Substitutions in a minibinder against a Microbacterium cupin protein

The target was the (S)-ureidoglycine aminohydrolase cupin domain-containing protein from Microbacterium.

Target sequence: MTRLEPFQPLDVAAVDVAGISVPDDLRLEGEPSTGFIDVAVVGDTTVGIWEMTAGSMRDIEADEVFVVVSGEATVELIGEDGQVTRTIELRAGSLCRLETGMLTRWHVPVALRKVYILRDIEPEP

Starting binder sequence: QNSDEFFSDEAKEVVKIKMKWFMEEMEEFYENGGTEEDLEEFIKELPFYKQLPVVMDLYKKIQ

Computed backbone of the complex, before any changes:
Amino acid sequence: MTRLEPFQPLDVAAVDVAGISVPDDLRLEGEPSTGFIDVAVVGDTTVGIWEMTAGSMRDIEADEVFVVVSGEATVELIGEDGQVTRTIELRAGSLCRLETGMLTRWHVPVALRKVYILRDIEPEP
Amino acid sequence: QNSDEFFSDEAKEVVKIKMKWFMEEMEEFYENGGTEEDLEEFIKELPFYKQLPVVMDLYKKIQ
């Protein structure tokens, strides 16, 4: 079980992240898989690693901040009329904020790995 | 102009798809003899677990 221990650095690129195929209903192109592993809890936040393999999908986002450590993506933000309202290009070092309810399309030509920070799914004391 | 601030039709569709996926996993869990004692661990193993609170909250809003 991979865990970010105090004063013990973790090599994000070397962590095994098991993925599962994106369901057909959410898949747009290719055969992407996604997966994650939580590595730490800091206060009321969870820190983890997420990976998407090459392909395209649509998704509904949670409130999070992330930094890309490897790979590439083009991410489209979809507005209420179904039109792309914004497009961003992600690469290693990209720091980004997502908000709850954003409808996105992820286009990943080279498997992308990111470190995310989000509010704890479970309550914390 | 945009009375449905968070939710295009496509966004509602994606939320419904993820909720259906969750409901199907729960149905299969119980059909395979899953118990309430096992439930928390089972949910934490779902590939969309990190999104589940968001999906459930949004699903409730589109009812």

All structures and binding changes described here were computational predictions, not experimental observations.

1. The first design changed the binder from E to R at position 5, V to Y at position 14 and K to N at position 44. V14, in helix 1, had rested against target L26, R58, D59, I60 and L103, while loop residue E5 and helix 2 residue K44 had no lasting contacts. With these substitutions built in, the target was predicted to find the binder a looser partner, and the starting design remained the parent sequence. No reliable bound structure emerged, although crowding at position 14 was a plausible cause.

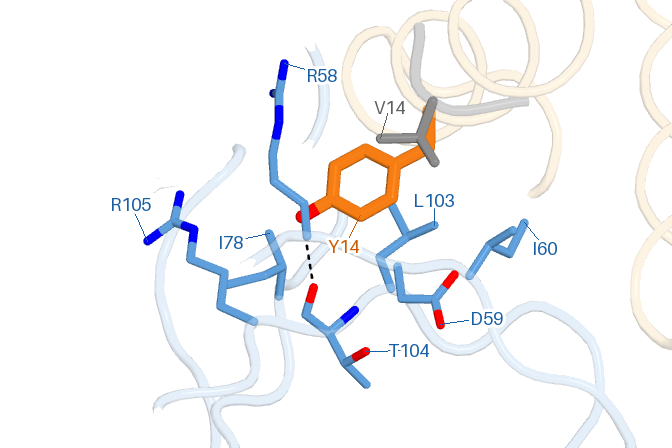
V to Y at position 14, with the old side chain in gray, the new one in orange, and target residues including R58, D59, I60 and L103 in blue. The close-ups each come from a single predicted structure, whose polar contacts are dashed; the text counts only contacts that most of the models share.

2. The substitution V to F at position 15 replaced a helix 1 residue that had touched target I60. Carrying it, the binder was expected to bind worse than the parent sequence, so it was dropped. The complex could not be modelled with confidence, but the aromatic ring may have been too bulky for the space beside target I60.

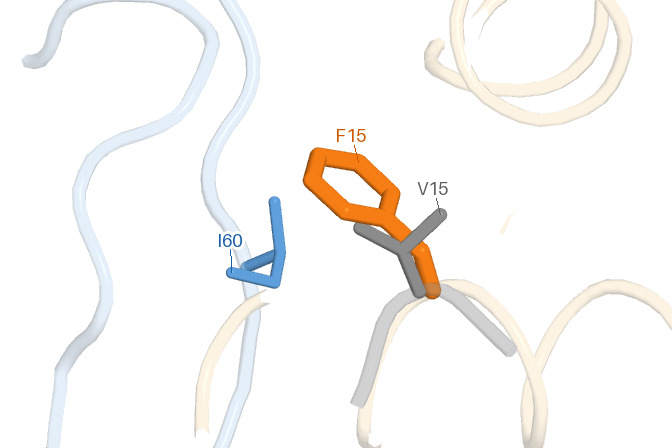
V to F at position 15, with target I60.

3. This design changed L to Y at position 46, a loop residue that had only grazed target F36. The substitution made predicted binding little different and was not kept. Binder Y46 reached target I20, but binder Y49 left target F36, and binder Q51 lost its hydrogen bonds to target D59 and the I60 backbone. The gain and the losses may have cancelled.

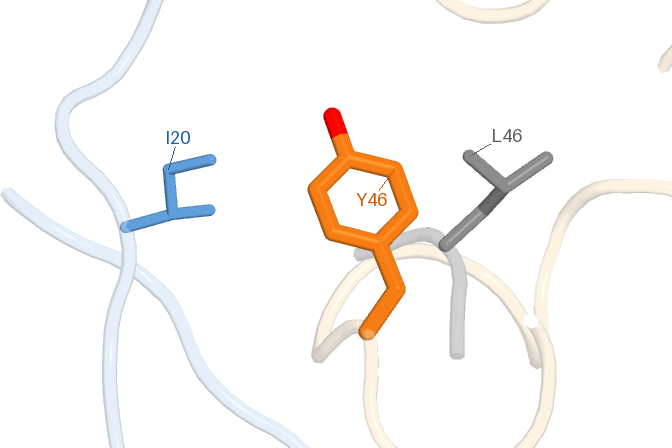
L to Y at position 46, with target I20.

4. Helix 1 received V to Q at position 14 and I to K at position 17. V14 had occupied the patch around target I60 and L103, and I17 had lain against target D25 and L26. The pair weakened modelled binding to the target and was set aside. No dependable pose was obtained. Polar side chains probably suited these largely hydrophobic contacts poorly, though this design could not separate the two effects.

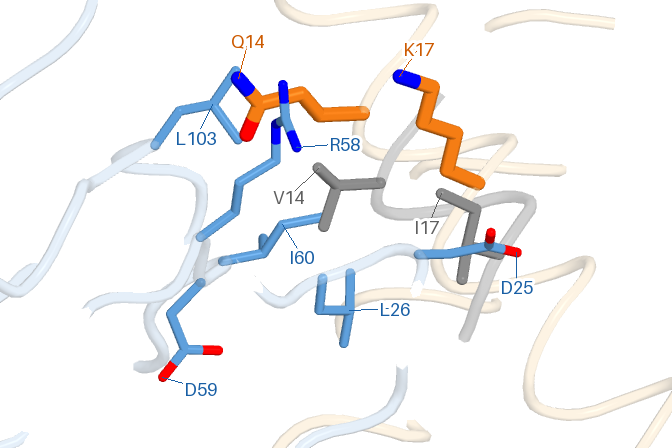
V to Q at position 14 and I to K at position 17, with target D25, L26, R58, D59, I60 and L103.

5. The substitution A to M at position 11 lengthened a helix 1 side chain that had touched target L103. According to the model, it likely enhanced binding, and this design became the parent sequence. M11 reached target I60 as well as L103, so the flexible, nonpolar chain probably covered surface that alanine had left open. Other contacts shifted too: binder W21 gained target L26, while binder Q51 lost its hydrogen bond to the backbone of target I60.

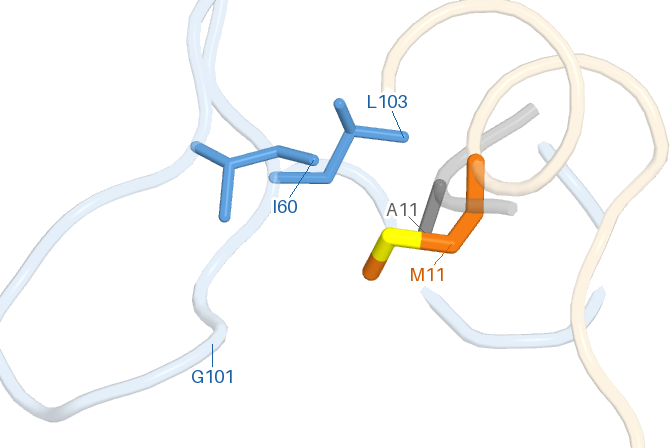
A to M at position 11, with target I60, G101 and L103.

6. This design combined F to N at position 6 with K to M at position 18. Loop residue F6 had brushed target E80, while K18 in helix 1 had touched target L26 and formed a salt bridge with D59. Set against the parent sequence, predicted binding came out better, and both substitutions were carried forward. N6 sat more closely against target E80, and M18 contacted target L26, D59 and I60. Binder F48 also gained target P23, L26 and M57. Added hydrophobic packing may have outweighed the lost salt bridge, but neither substitution was tested alone.

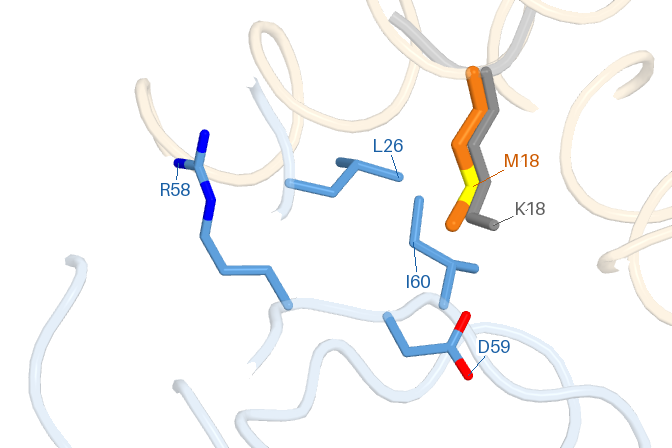
K to M at position 18, with target L26, R58, D59 and I60.

7. Next came W to Y at position 21, a helix 1 residue that had leaned on target P23. With tyrosine in place, the target was expected to find the binder an essentially unchanged partner, and tryptophan stayed. Y21 still met target P23, and binder Y49 picked up target F36. Either aromatic ring could apparently offer a face to the proline.

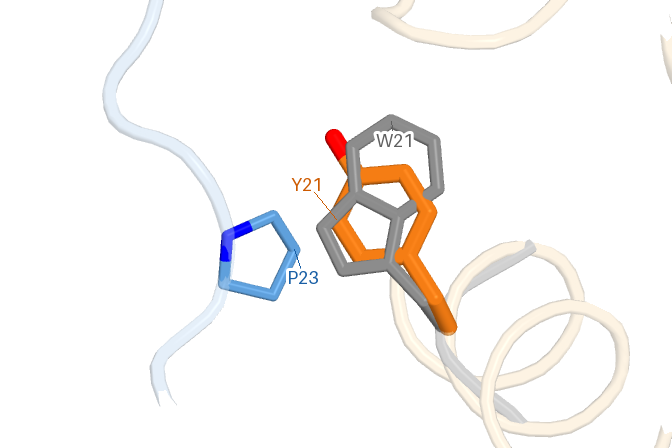
W to Y at position 21, with target P23.

8. This design paired F to M at position 7 with V to K at position 14. Loop residue F7 had scarcely reached target E80, whereas V14 had nestled among target R58, I60 and L103. Carrying both, the binder was predicted to bind far worse than the parent sequence, and neither was kept. The model gave no trustworthy pose. A positive charge in a hydrophobic patch beside target R58 was a likely cause, although position 7 could have contributed.

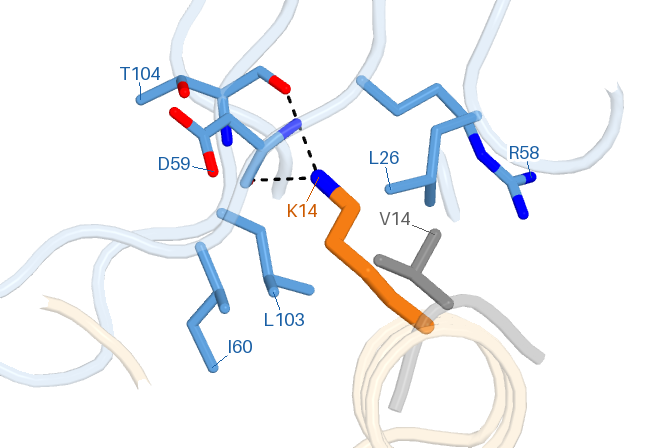
V to K at position 14, with target L26, R58, D59, I60 and L103.

9. In helix 3, K to H at position 50 replaced a residue that had touched target F36, Y116 and L118 and formed a salt bridge with D38. The substitution made computed binding stronger and entered the parent sequence. H50 kept those neighbours, and both packed against and hydrogen-bonded to target D38. Its compact ring probably suited the aromatic and aliphatic surroundings while still giving the acid a polar partner.

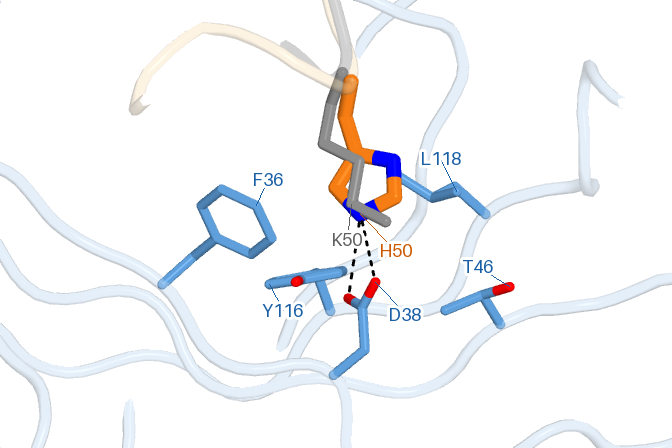
K to H at position 50, with target F36, D38, Y116 and L118.

10. This design made V to T at position 15, P to V at position 47 and V to I at position 55. V15 in helix 1 and V55 in helix 3 had both touched target I60, and loop residue P47 had touched target I20. Together the substitutions strengthened predicted binding to the target, and all were carried forward. V47 stayed on target I20, T15 only skimmed target I60, and I55 had no persistent contact. These contacts did not explain the gain, and no single substitution could be credited.

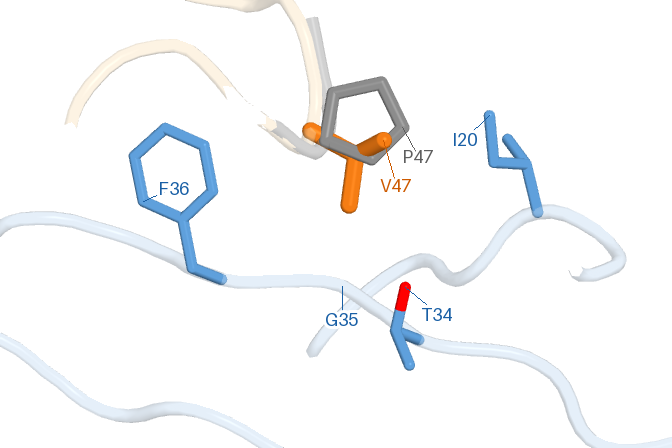
P to V at position 47, with target I20, T34, G35 and F36.

11. Helix 3 received H to K at position 50, Q to H at position 51 and P to K at position 53. H50 had filled the site around target D38, Q51 had hydrogen-bonded to target D59, and P53 had rested on target I121. By the model's account, the combination likely diminished binding greatly, and it was discarded. K50 retained only target L118, while H51 and K53 made glancing contacts. Losing the hydrogen bonds along with the packing probably loosened this helix's hold.

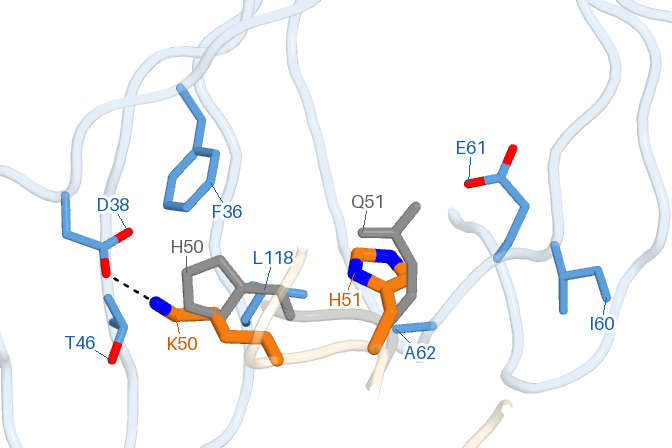
H to K at position 50 and Q to H at position 51, with target F36, D38, I60, E61, A62 and L118.

12. The substitution H to E at position 50 replaced the ring that had contacted target F36, Y116 and L118 and hydrogen-bonded to D38. Compared with the parent sequence, modelled binding was far worse, so histidine stayed. E50 touched target F36, L118 and I121 and hydrogen-bonded to Y116, but its negative charge lay close to target D38. Repulsion between the acids was the likely reason.

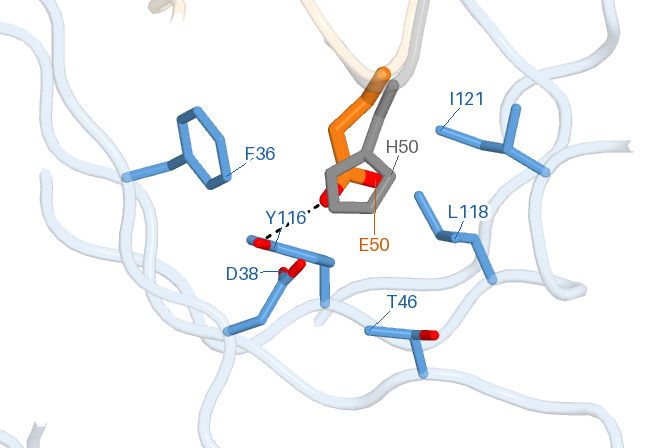
H to E at position 50, with target F36, D38, Y116, L118 and I121.

13. This design made V to Y at position 14 on its own, where valine had contacted target R58, I60 and L103. With this substitution, the target was predicted to find the binder a much looser partner, and valine was retained. Y14 added target L26 and D59 to those neighbours and hydrogen-bonded to D59 and the I60 backbone, while binder M18 lost target L26. The added contacts did not account for the result, but the large ring may have strained a site that valine fitted closely.

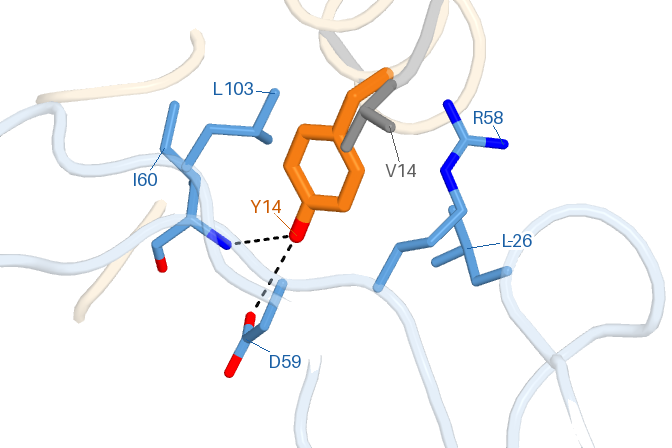
V to Y at position 14, with target L26, R58, D59, I60 and L103.

14. The next design combined L to R at position 39, E to F at position 45 and Y to L at position 49. In helix 2, L39 had made no lasting contact and E45 had grazed target F36, while Y49 in helix 3 had spanned target F36 and I121. Carrying these, the binder was expected to bind much worse than the parent sequence, which was kept. R39 stayed off the target, F45 reached target I20, and L49 held only target F36. Reduced packing by helix 3, including that of binder H50 against target D38, may have contributed.

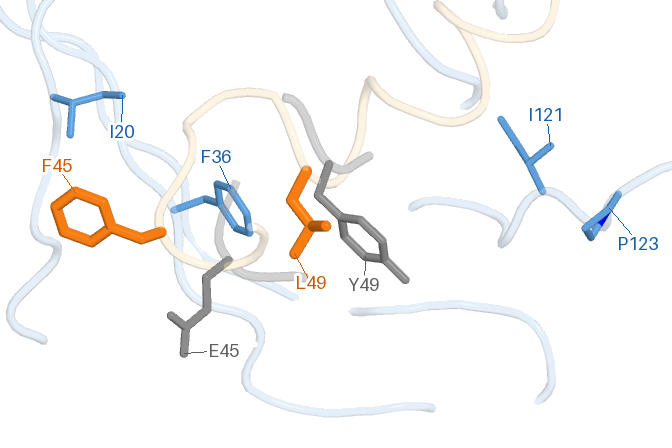
Y to L at position 49 and E to F at position 45, with target I20, F36, I121 and P123.

15. This design joined V to L at position 14 with P to D at position 53. V14 had sat among target R58, I60 and L103, and P53 against target I121. The pair made predicted binding weaker and was not adopted. L14 kept valine's partners and added target D59, but D53 hardly reached target I121. Extra bulk at position 14, or an acid facing a nonpolar residue at position 53, could have been responsible.

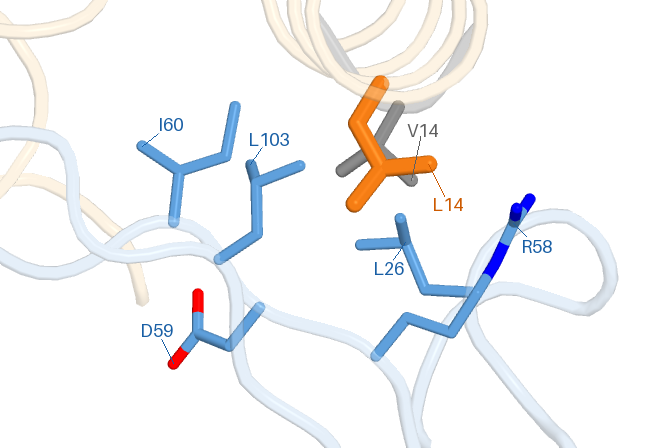
V to L at position 14, with target L26, R58, D59, I60 and L103.

16. The substitutions here were E to L at position 10 and I to L at position 55. E10 in helix 1 had formed salt bridges with target R58 and R105 and touched L103, while I55 had no regular partner. Together they sharply weakened computed binding to the target and were dropped. L10 kept only target L103, and L55 reached target I60. The lost salt bridges seemed a likelier cause than the conservative change at position 55, although neither substitution was isolated.

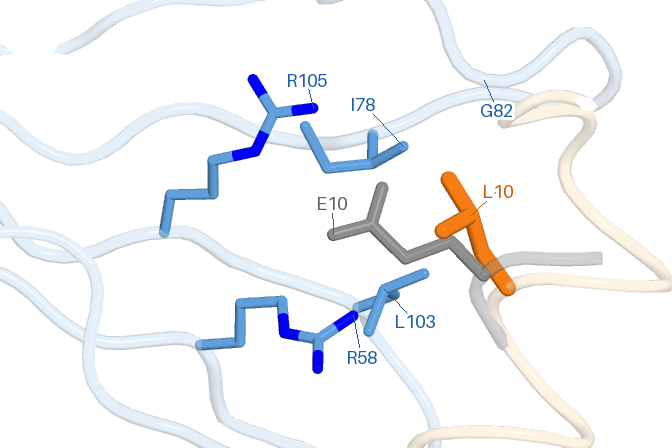
E to L at position 10, with target R58, I78, L103 and R105.

17. This design made I to K at position 17 alone, replacing a side chain that had lain against target D25 and L26. The model indicated that it likely diminished binding by a wide margin, so isoleucine stayed. K17 formed a salt bridge with target D25, but lost target L26 and came close to the positive charge of target R58. The new ion pair probably could not repay the repulsion and the lost hydrophobic contact.

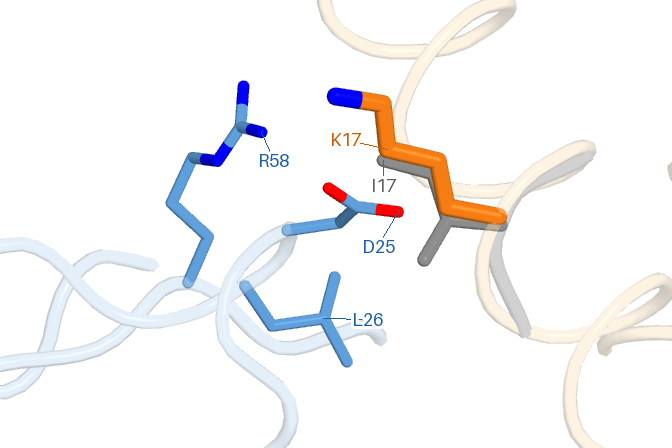
I to K at position 17, with target D25, L26 and R58.

18. In helix 2, K to L at position 44 replaced a residue in marginal contact with target F36. Relative to the parent sequence, predicted binding was worse, and lysine was kept. L44 was just as peripheral, while binder F48 gained target P23 and L26 and binder W21 lost target L26. The contacts offered no clear explanation.

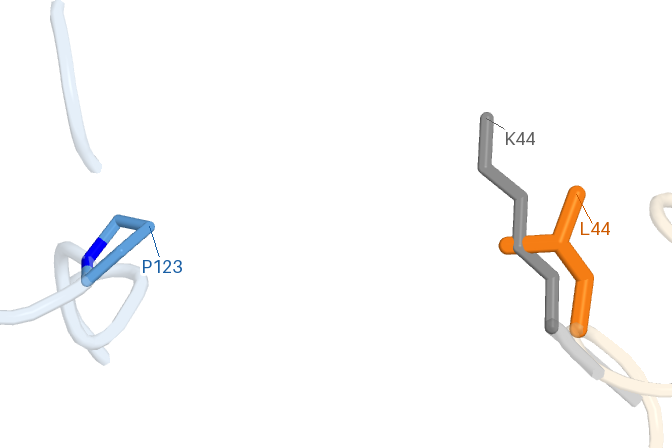
K to L at position 44, with target P123.

19. This design made E to Q at position 13, L to V at position 39 and V to M at position 47. E13 in helix 1 had formed a salt bridge with target R58, L39 had lacked a stable contact, and V47 had touched target I20. With these built in, the target was expected to find the binder much the same partner, and the parent sequence stood. Q13 hydrogen-bonded to target R58, V39 remained unengaged, and M47 spread across target I20, V22 and P23. Broader loop packing may have offset the lost charge pairing.

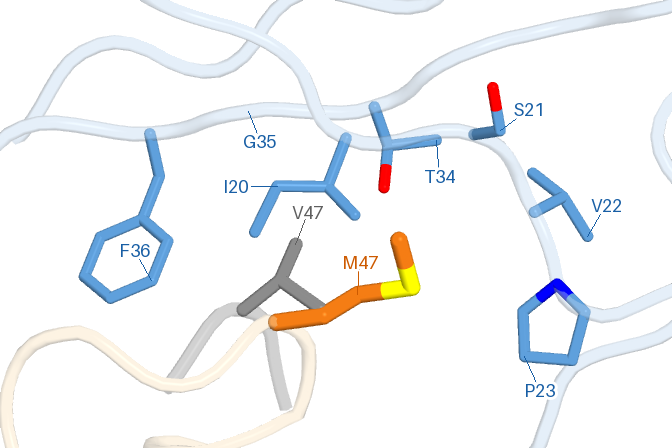
V to M at position 47, with target residues including I20, V22 and P23.

The best design overall was design 10, predicted to bind far better than the starting binder and with a confidently modelled interface. It carried F to N at position 6, A to M at position 11, V to T at position 15, K to M at position 18, P to V at position 47, K to H at position 50 and V to I at position 55.

Final binder sequence: QNSDENFSDEMKEVTKIMMKWFMEEMEEFYENGGTEEDLEEFIKELVFYHQLPVIMDLYKKIQ

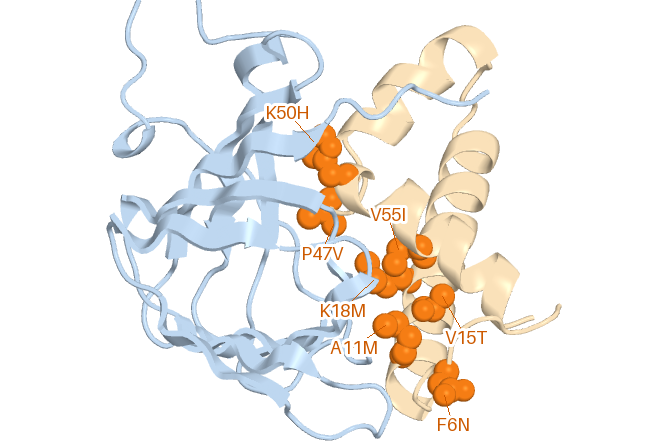
The whole final complex, with the target in pale blue, the binder in pale orange and the side chains that differ from the start as orange spheres.

The predictions favored a binder whose helix 1 laid nonpolar side chains over target L26, I60 and L103, using M11, V14, I17 and M18. Size mattered differently along this helix. Position 11 benefited from the reach of methionine, whereas every design that replaced the small, branched V14 fared worse, though only tyrosine was tested alone. Beside this patch, binder E10 paired with target R58 and R105 and appeared worth keeping acidic. Position 13 offered target R58 an acid or, in one combination, an amide, and position 21 accepted either tryptophan or tyrosine against target P23.

In helix 3, the predictions favored histidine at position 50, where it could pack among target F36, Y116 and L118 while hydrogen-bonding to D38. Binder Y49 and P53 covered target I121, and binder Q51 hydrogen-bonded to target D59. Designs that replaced these residues fared worse, always with other substitutions present. In the preceding loop, position 47 met target I20 with each nonpolar side chain tried.

The predictions disfavored bulk or charge at position 14, an acid at position 50 near target D38, a lysine at position 17 near target R58 and, for unclear reasons, leucine at position 44. They favored side chains that matched the local space and charge, and a new hydrogen bond or salt bridge was not enough where that match appeared poor.